Designing a minibinder against a ribonuclease P protein

The target is the protein component of ribonuclease P from Candidatus Curtissbacteria: MLPSKSRLKTSFFRSESKKYKKRVWGKNIVLSFEKGSGQLKAGVVVSKKIAALATRRNRIKRMIYESLRGYQDKLNGDLVIIVKEDLADLKKAEVEKILQPLLKKLI

We start from this 67-residue minibinder: GEEEGEELPSEAVERALDELIAAHNIVQRILDANPGLSEEESDRFYDEELAPYWDRFFRALRRAAQQ

In silico complex, binder last:
């Protein structure tokens, strides 16, 4: 039941245009935030080209989601976190050090 | 003309990132609507659909760095 690539491309242009976004660019990570009225909703984008093993991608995602604790009350809207480098060998505290200064720019 | 005629390299990077994020959001909605797929099928679909958007994003980053 998966749609074709042409359907995905068409839906992309129709449904995702013209939203206000604030972006914060880091060396390893880009934040893209759309302010809204609801609770913080976060998604992490990390590809196989960045981290080939699913276990590495899941570790990266988990560390990032844990670093967002404490921001649920400070940010309202949709946050997408784009991972540009494999962070799976870092400790949780090191990922927090990367993310906190970027997240503070969104507040 | 040139590839960067009416669009600055920084604008091309932003547009490529917009498209990557939109593709991610759309693909996630499709996968949420298809819970019967195995984890392997879901991962493959996600990776295959996002691959050209990642390629365009990294290509745009490289071009912006070269000026």
């Amino acid at each position: 039941m998966l749609p074709s690539k042409s359907r995905l491309k068409t839906s992309f242009f129709r449904s995702e245009s013209k939203k206000y976004k604030k972006r914060v660019w880091g060396k390893n990570i880009v934040l893209s935030f759309e302010k809204g009225s609801g609770q913080l909703k976060a998604g992490v984008v990390v590809s196989k080209k960045i981290a080939a093993l699913a276990t590495r991608r899941n570790r990266i995602k988990r560390m990032i989601y844990e670093s967002l604790r404490g921001y649920q009350d400070k940010l309202n809207g949709d946050l997408v976190i784009i991972v540009k480098e494999d962070l799976a060998d870092l400790k949780k505290a090191e990922v927090e050090k990367i993310l906190q200064p970027l997240l503070k720019k969104l507040i | 003309g040139e590839e960067e005629g009416e669009e600055l390299p920084s604008e091309a990077v932003e547009r490529a990132l917009d498209e990557l994020i939109a593709a991610h959001n759309i693909v996630q909605r499709i996968l949420d609507a298809n819970p019967g797929l195995s984890e392997e099928e879901s991962d493959r679909f996600y990776d295959e659909e996002l691959a050209p958007y990642w390629d365009r994003f990294f290509r745009a980053l490289r071009r912006a760095a070269q000026q």

The site centres on the target's strands, which present W25, V45, V80 and I82, with basic side chains such as R23 and K84 nearby and a loop carrying S47, K48, K49 and I50. The binder meets it with two helices and also reaches toward the target's N-terminal stretch. Every structure and binding effect here comes from computation, not experiment. Each step mutates the best binder so far, which we call the reference, and is compared with it.

Step 1. We begin with D47→N in helix 2, where the aspartate rests against the target's K48. The mutation is predicted to strengthen binding, and it enters the reference. The asparagine still touches K48, while binder E49 loses contact with target K5. Removing a negative charge beside a lysine is not an obvious gain, and the contacts do not explain it.

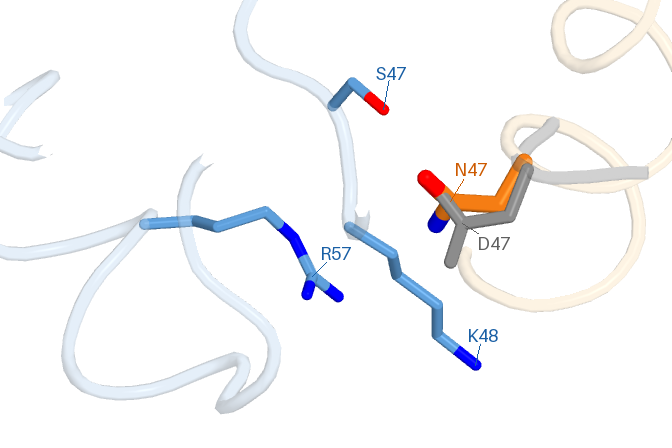
D47→N near target S47, K48 and R57, with the old side chain gray, the new one orange and target residues blue. Dashes in these pictures mark polar contacts in a single prediction; the discussion ignores those that don't recur across predictions.

Step 2. Next comes N25→L in helix 1, replacing an asparagine that only grazes the target's V80. Predicted binding stays about the same, so the reference stands. The leucine finds no lasting partner, which suggests that its extra hydrophobic surface goes unused.

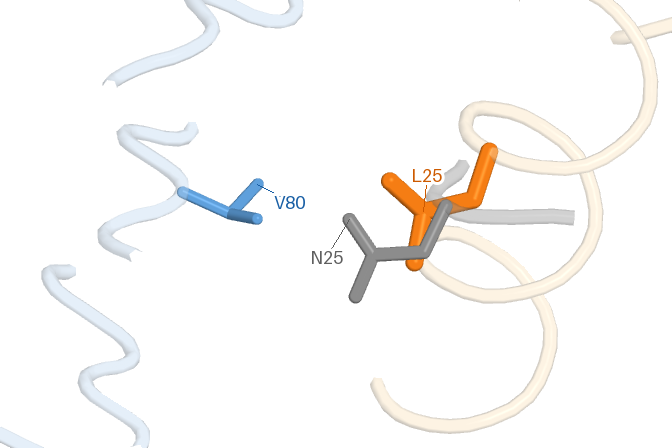
N25→L beside target V80.

Step 3. E4→S alters the loop at the binder's N-terminus, where the glutamate has no regular contact with the target. No real change in binding is predicted, and we keep E4. The serine is just as detached, so this charge probably matters little to the interface.

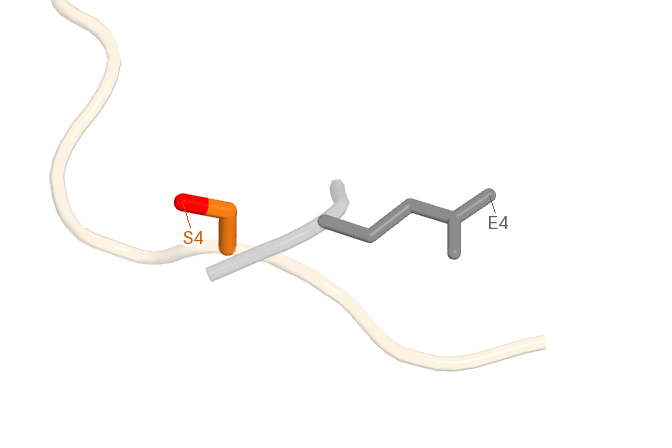
E4→S, overlaid on the variant's pose, with no target residue close enough to draw.

Step 4. I30→L swaps isomers in helix 1. The isoleucine touched target P3 in the starting design but has no consistent partner in the reference. The swap is predicted to leave binding much as it is, and is not kept. Leucine also fails to engage the target, so the different branching apparently has nothing to act on.

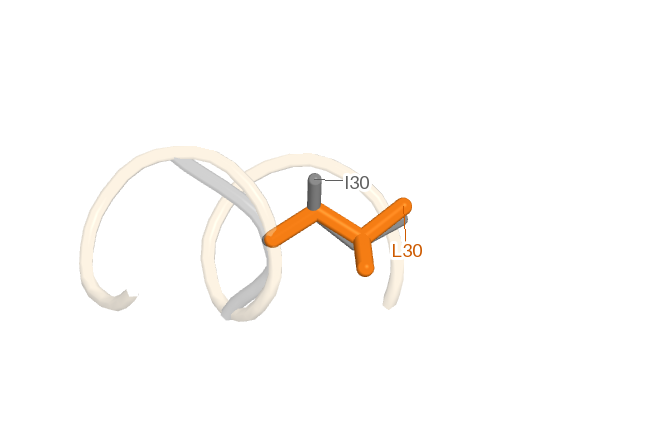
I30→L, overlaid on the variant's pose, with no target residue in range.

Step 5. In helix 2, F57→L replaces a ring that lies against the target's W25. This is predicted to weaken binding, so F57 stays. The leucine makes no dependable contact, and binder L61 settles against W25 instead. The likely lesson is that a smaller aliphatic side chain cannot match the ring's reach and broad face.

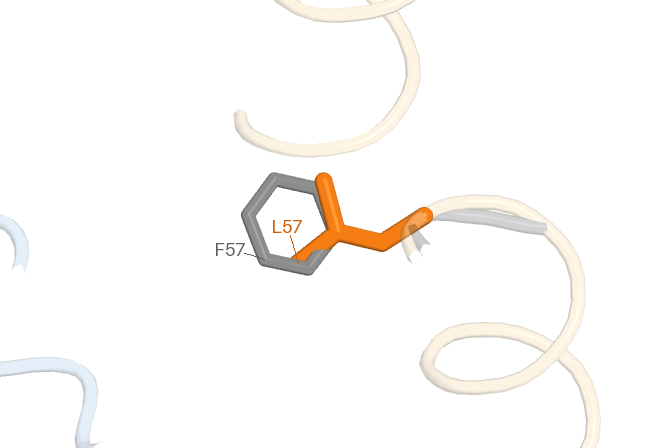
F57→L, overlaid on the variant's pose, with no target residue near enough to show.

Step 6. E49→F puts an aromatic ring in helix 2, in place of a glutamate that now has no stable hold on the target. The model predicts stronger binding, and F49 joins N47 in the reference. The phenylalanine has no stable partner either, but binder W54 gains contact with target K49 while binder F58 leaves target I50. The benefit may be indirect, through how helix 2 sits, though the contacts leave the cause open.

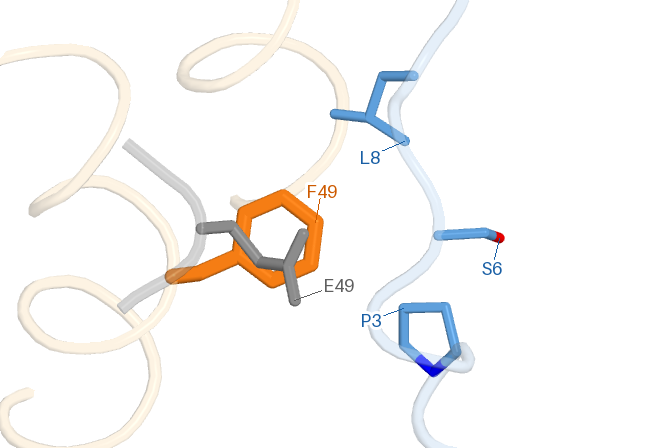
E49→F with target P3, S6 and L8.

Step 7. Now a pair in helix 2, Y46→R/W54→K. The tyrosine brushes the target's V44 and V45, while the tryptophan spreads across its V45, S47, K49, I50 and I82. Together the mutations are predicted to weaken binding greatly, and both are dropped. The variant cannot be placed reliably on the target, so there are no new contacts to read. Trading two rings for positive charges near a lysine-rich loop plausibly causes repulsion, but we cannot divide the blame.

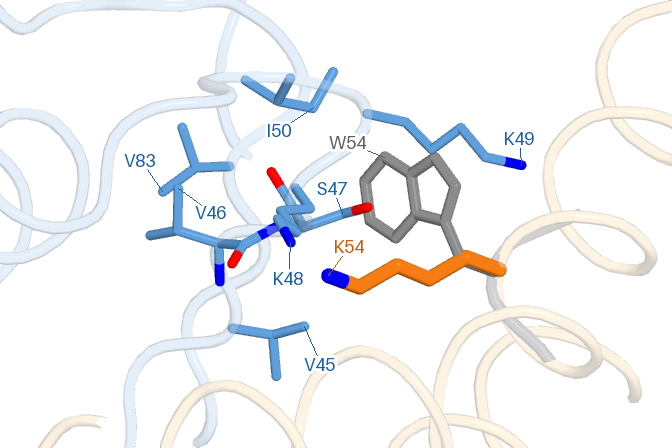
W54→K, laid onto the reference pose, with target V45, the S47 to I50 stretch and V83.

Step 8. H24→R changes the helix 1 histidine that sits against the target's V45. Much weaker binding is predicted, and the reference is unchanged. The binder adopts a different pose, with the arginine against target W25. A long, charged side chain is probably a poor fit for the hydrophobic spot that the compact histidine occupies.

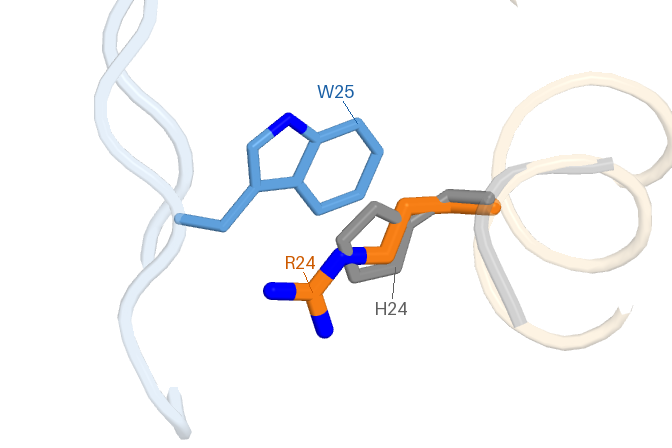
H24→R, overlaid on the variant's pose, with target W25.

Step 9. E14→D/L61→I touches both helices. The glutamate forms a salt bridge with the target's R23, and the leucine lightly contacts its W25 and K84. The pair is predicted to weaken binding severely and is set aside. No trustworthy arrangement of the complex emerges. Aspartate may be too short to serve R23 as well, and beta-branched isoleucine suits a helix less than leucine does, but neither mutation is tested alone.

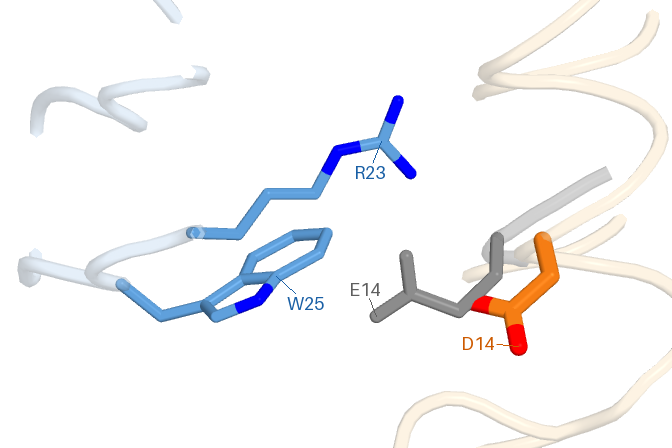
E14→D, laid onto the reference pose, with target R23 and W25.

Step 10. With L20→K, we replace a helix 1 leucine that just reaches the target's I82. Predicted binding weakens sharply, so L20 remains. The model cannot settle on a position for this binder. The lysine would presumably bring a charge into a hydrophobic environment, which can be costly even where the original contact is light.

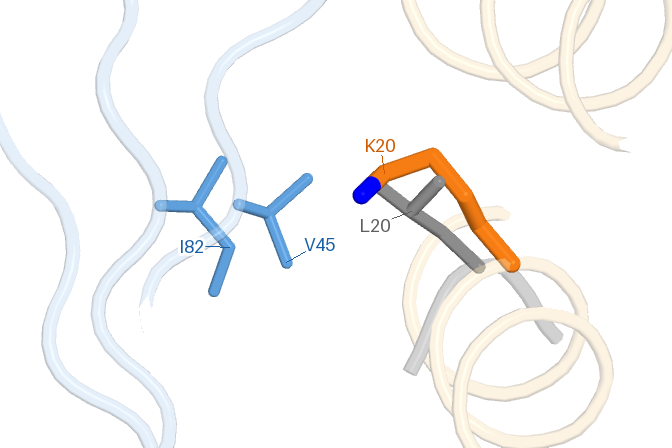
L20→K, laid onto the reference pose, with target V45 and I82.

Step 11. R15→W replaces a helix 1 arginine that makes no persistent contact with the target. Binding is predicted to be essentially unchanged, and we stay with the reference. The tryptophan does meet target R14, while binder I26 picks up target T10 and F13, and binder I30 picks up target L8. Extra contact with this N-terminal stretch seems to bring little net benefit.

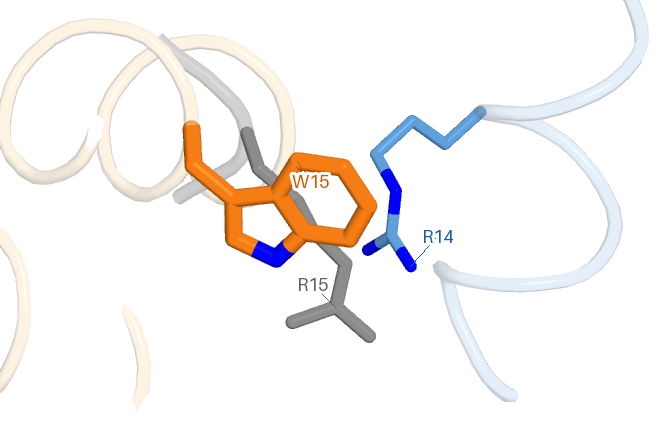
R15→W beside target R14.

Step 12. H24→K/N34→T changes the histidine against target V45 and a loop asparagine that stands clear of the target. The prediction is a large weakening of binding, and neither mutation is retained. The binder takes up another pose, with its K24 against target W25 and its T34 still unengaged. The resemblance to step 8 points toward the long positive side chain at position 24, although the threonine's share is not isolated.

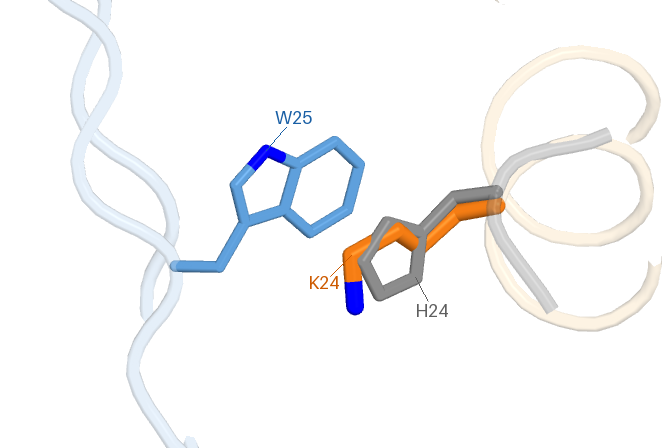
H24→K, overlaid on the variant's pose, with target W25.

Step 13. V13→R/L61→E alters one residue in each helix. The valine touches the target's W25, and the leucine skims its W25 and K84. This pair is predicted to strengthen binding, so the reference now carries R13 and E61 along with N47 and F49. Both new side chains lie against W25, and E61 forms a salt bridge with K84. Binder E14 also hydrogen-bonds to W25, while binder L20 and F57 close onto target I82. Arginine can lie along an aromatic ring and glutamate complements lysine, so either could help; this step cannot separate them.

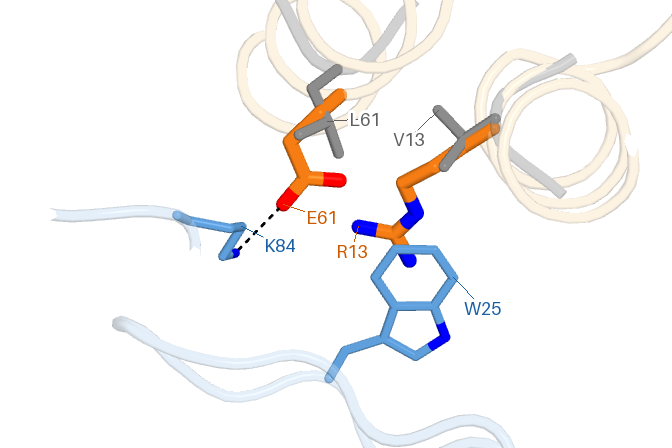
V13→R/L61→E with target W25 and K84.

Step 14. R13→F exchanges that arginine against target W25 for an aromatic ring. It is predicted to weaken binding substantially, and R13 stays. The phenylalanine still touches W25, but binder E14 loses its hydrogen bond to that residue and binder F57 moves from W25 to target K84. Contacts with the target's loop also reshuffle. A rigid ring here may disturb how its neighbours gather around the tryptophan.

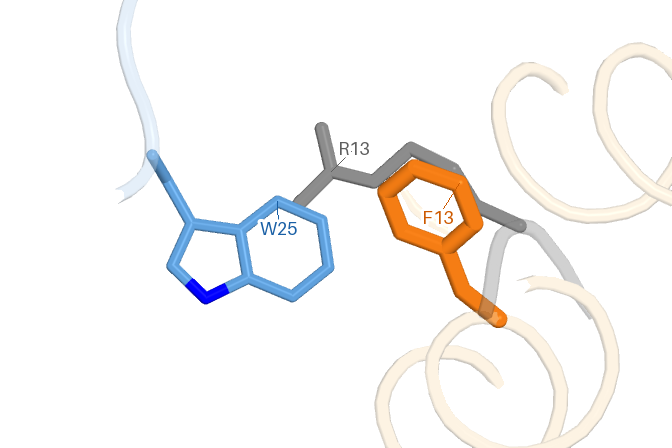
R13→F beside target W25.

Step 15. R13→V puts the original valine in place of the arginine on target W25, leaving binder E61 intact. Weaker binding is predicted, so we keep the arginine. Valine maintains contact with W25, and binder N47 gains a hydrogen bond to the backbone of target K48. However, binder E14 again loses its hydrogen bond to W25, and binder L20 leaves target I82. So arginine itself contributes when E61 is present, perhaps by supporting the surrounding contacts in a way that neither hydrophobic residue does.

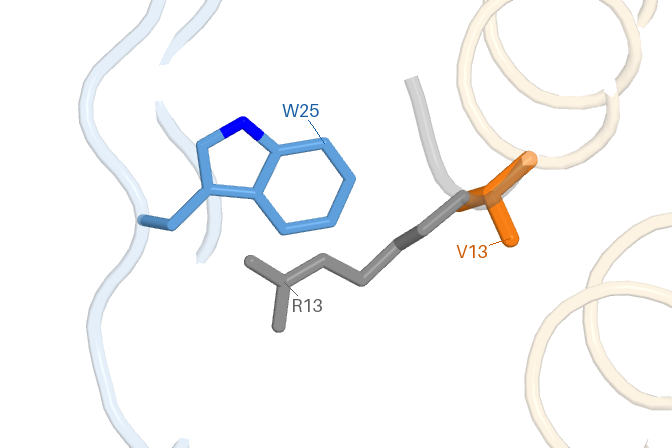
R13→V beside target W25.

Step 16. W54→E removes the helix 2 tryptophan that covers the target's V45, S47, K49, I50 and I82. Predicted binding hardly changes, and the reference keeps W54. The glutamate hydrogen-bonds to target S47, binder F58 moves onto target I50 and K84, and binder I21 leaves target I82. The new contacts, and an acid near a basic loop, may offset the missing ring. In hindsight, the result of step 7 may owe more to the added positive charges or the lost tyrosine than to the lost tryptophan.

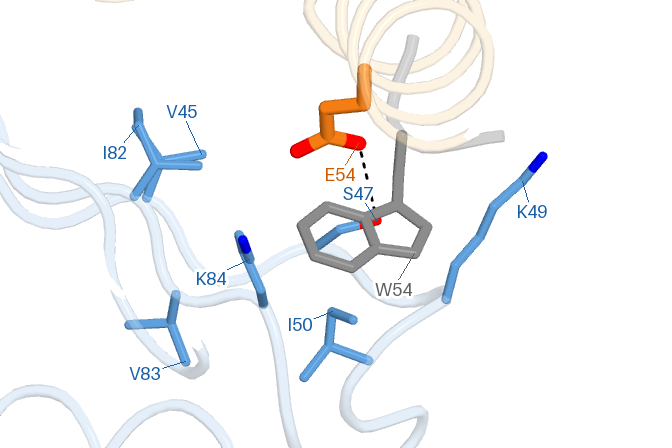
W54→E with target V45, S47, K49, I50, I82 and K84.

Step 17. In E14→L/L50→A, the glutamate has a salt bridge and a backbone hydrogen bond with target R23, plus a hydrogen bond to target W25. The leucine, in helix 2, makes glancing contact with target V45. The combination is predicted to weaken binding drastically and is discarded. Binder L14 touches R23 and W25 without those polar bonds, and binder A50 loses touch with the target. The pose slides, bringing binder R13 close to the like-charged target K84 and taking binder F57 off W25. Losing the glutamate's anchoring is a likely cause, though the alanine may contribute.

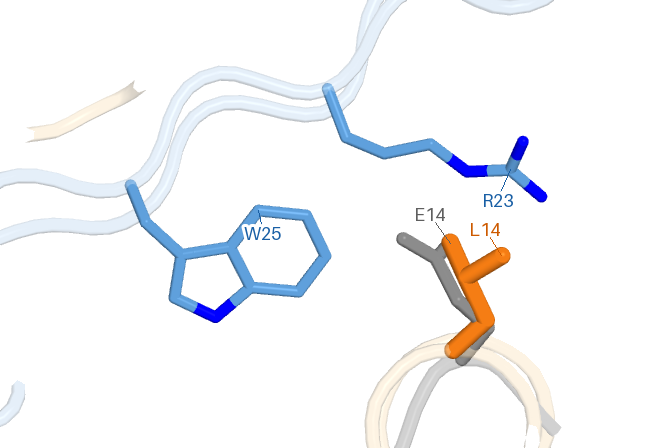
E14→L with target R23 and W25.

Step 18. L17→I changes a helix 1 leucine nestled among the target's R23, W25 and I82. The mutation is predicted to weaken binding, so leucine stays. Isoleucine keeps those partners and adds target V30, yet binder F57 loses target I82 and binder W54 shifts from target K49 to V46. Branching closer to the backbone probably alters the fit enough to outweigh the added contact.

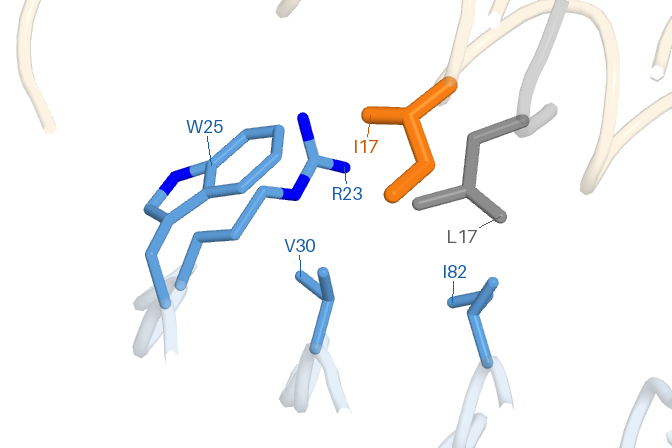
L17→I among target R23, W25, V30 and I82.

The best design overall is the reference from step 13, carrying V13→R/D47→N/E49→F/L61→E. It is predicted to bind far more strongly than the starting design, and its interface is modelled with confidence.

Its sequence is: GEEEGEELPSEARERALDELIAAHNIVQRILDANPGLSEEESDRFYNEFLAPYWDRFFRAERRAAQQ

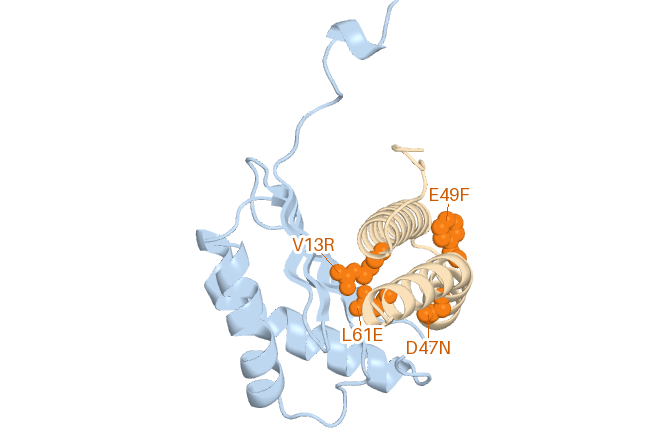
The final complex, with the target pale blue, the binder pale orange and side chains that differ from the start as orange spheres.

So what does this target want from a binder? The predictions favor a close fit around its W25 and I82: arginine at binder position 13, leucine at 17 and 20, and an aromatic ring at 57. Binder I21 adds contact with target V80 and I82, and the compact H24 covers target V45.

Around that centre, the favored design meets the target's basic residues with acids. Binder E14 pairs with target R23 and hydrogen-bonds to W25, and binder E61 pairs with target K84, though neither position is mutated alone. Binder D18, D43 and D55, all untested, form salt bridges with target K21 and R23, R57, and K49, respectively. Still, more acid is not always preferred, since asparagine is favored at binder position 47 and phenylalanine at 49, for reasons the contacts do not settle. Position 54 accepts tryptophan or glutamate, and the substitutions tried at 4, 15, 25 and 30 make little difference.

The predictions argue against positive side chains at binder positions 20 and 24, phenylalanine or valine at 13, isoleucine at 17 and leucine at 57. From paired mutations only, they also caution against shortening or removing the acid at 14, and against adding positive charges at 46 and 54.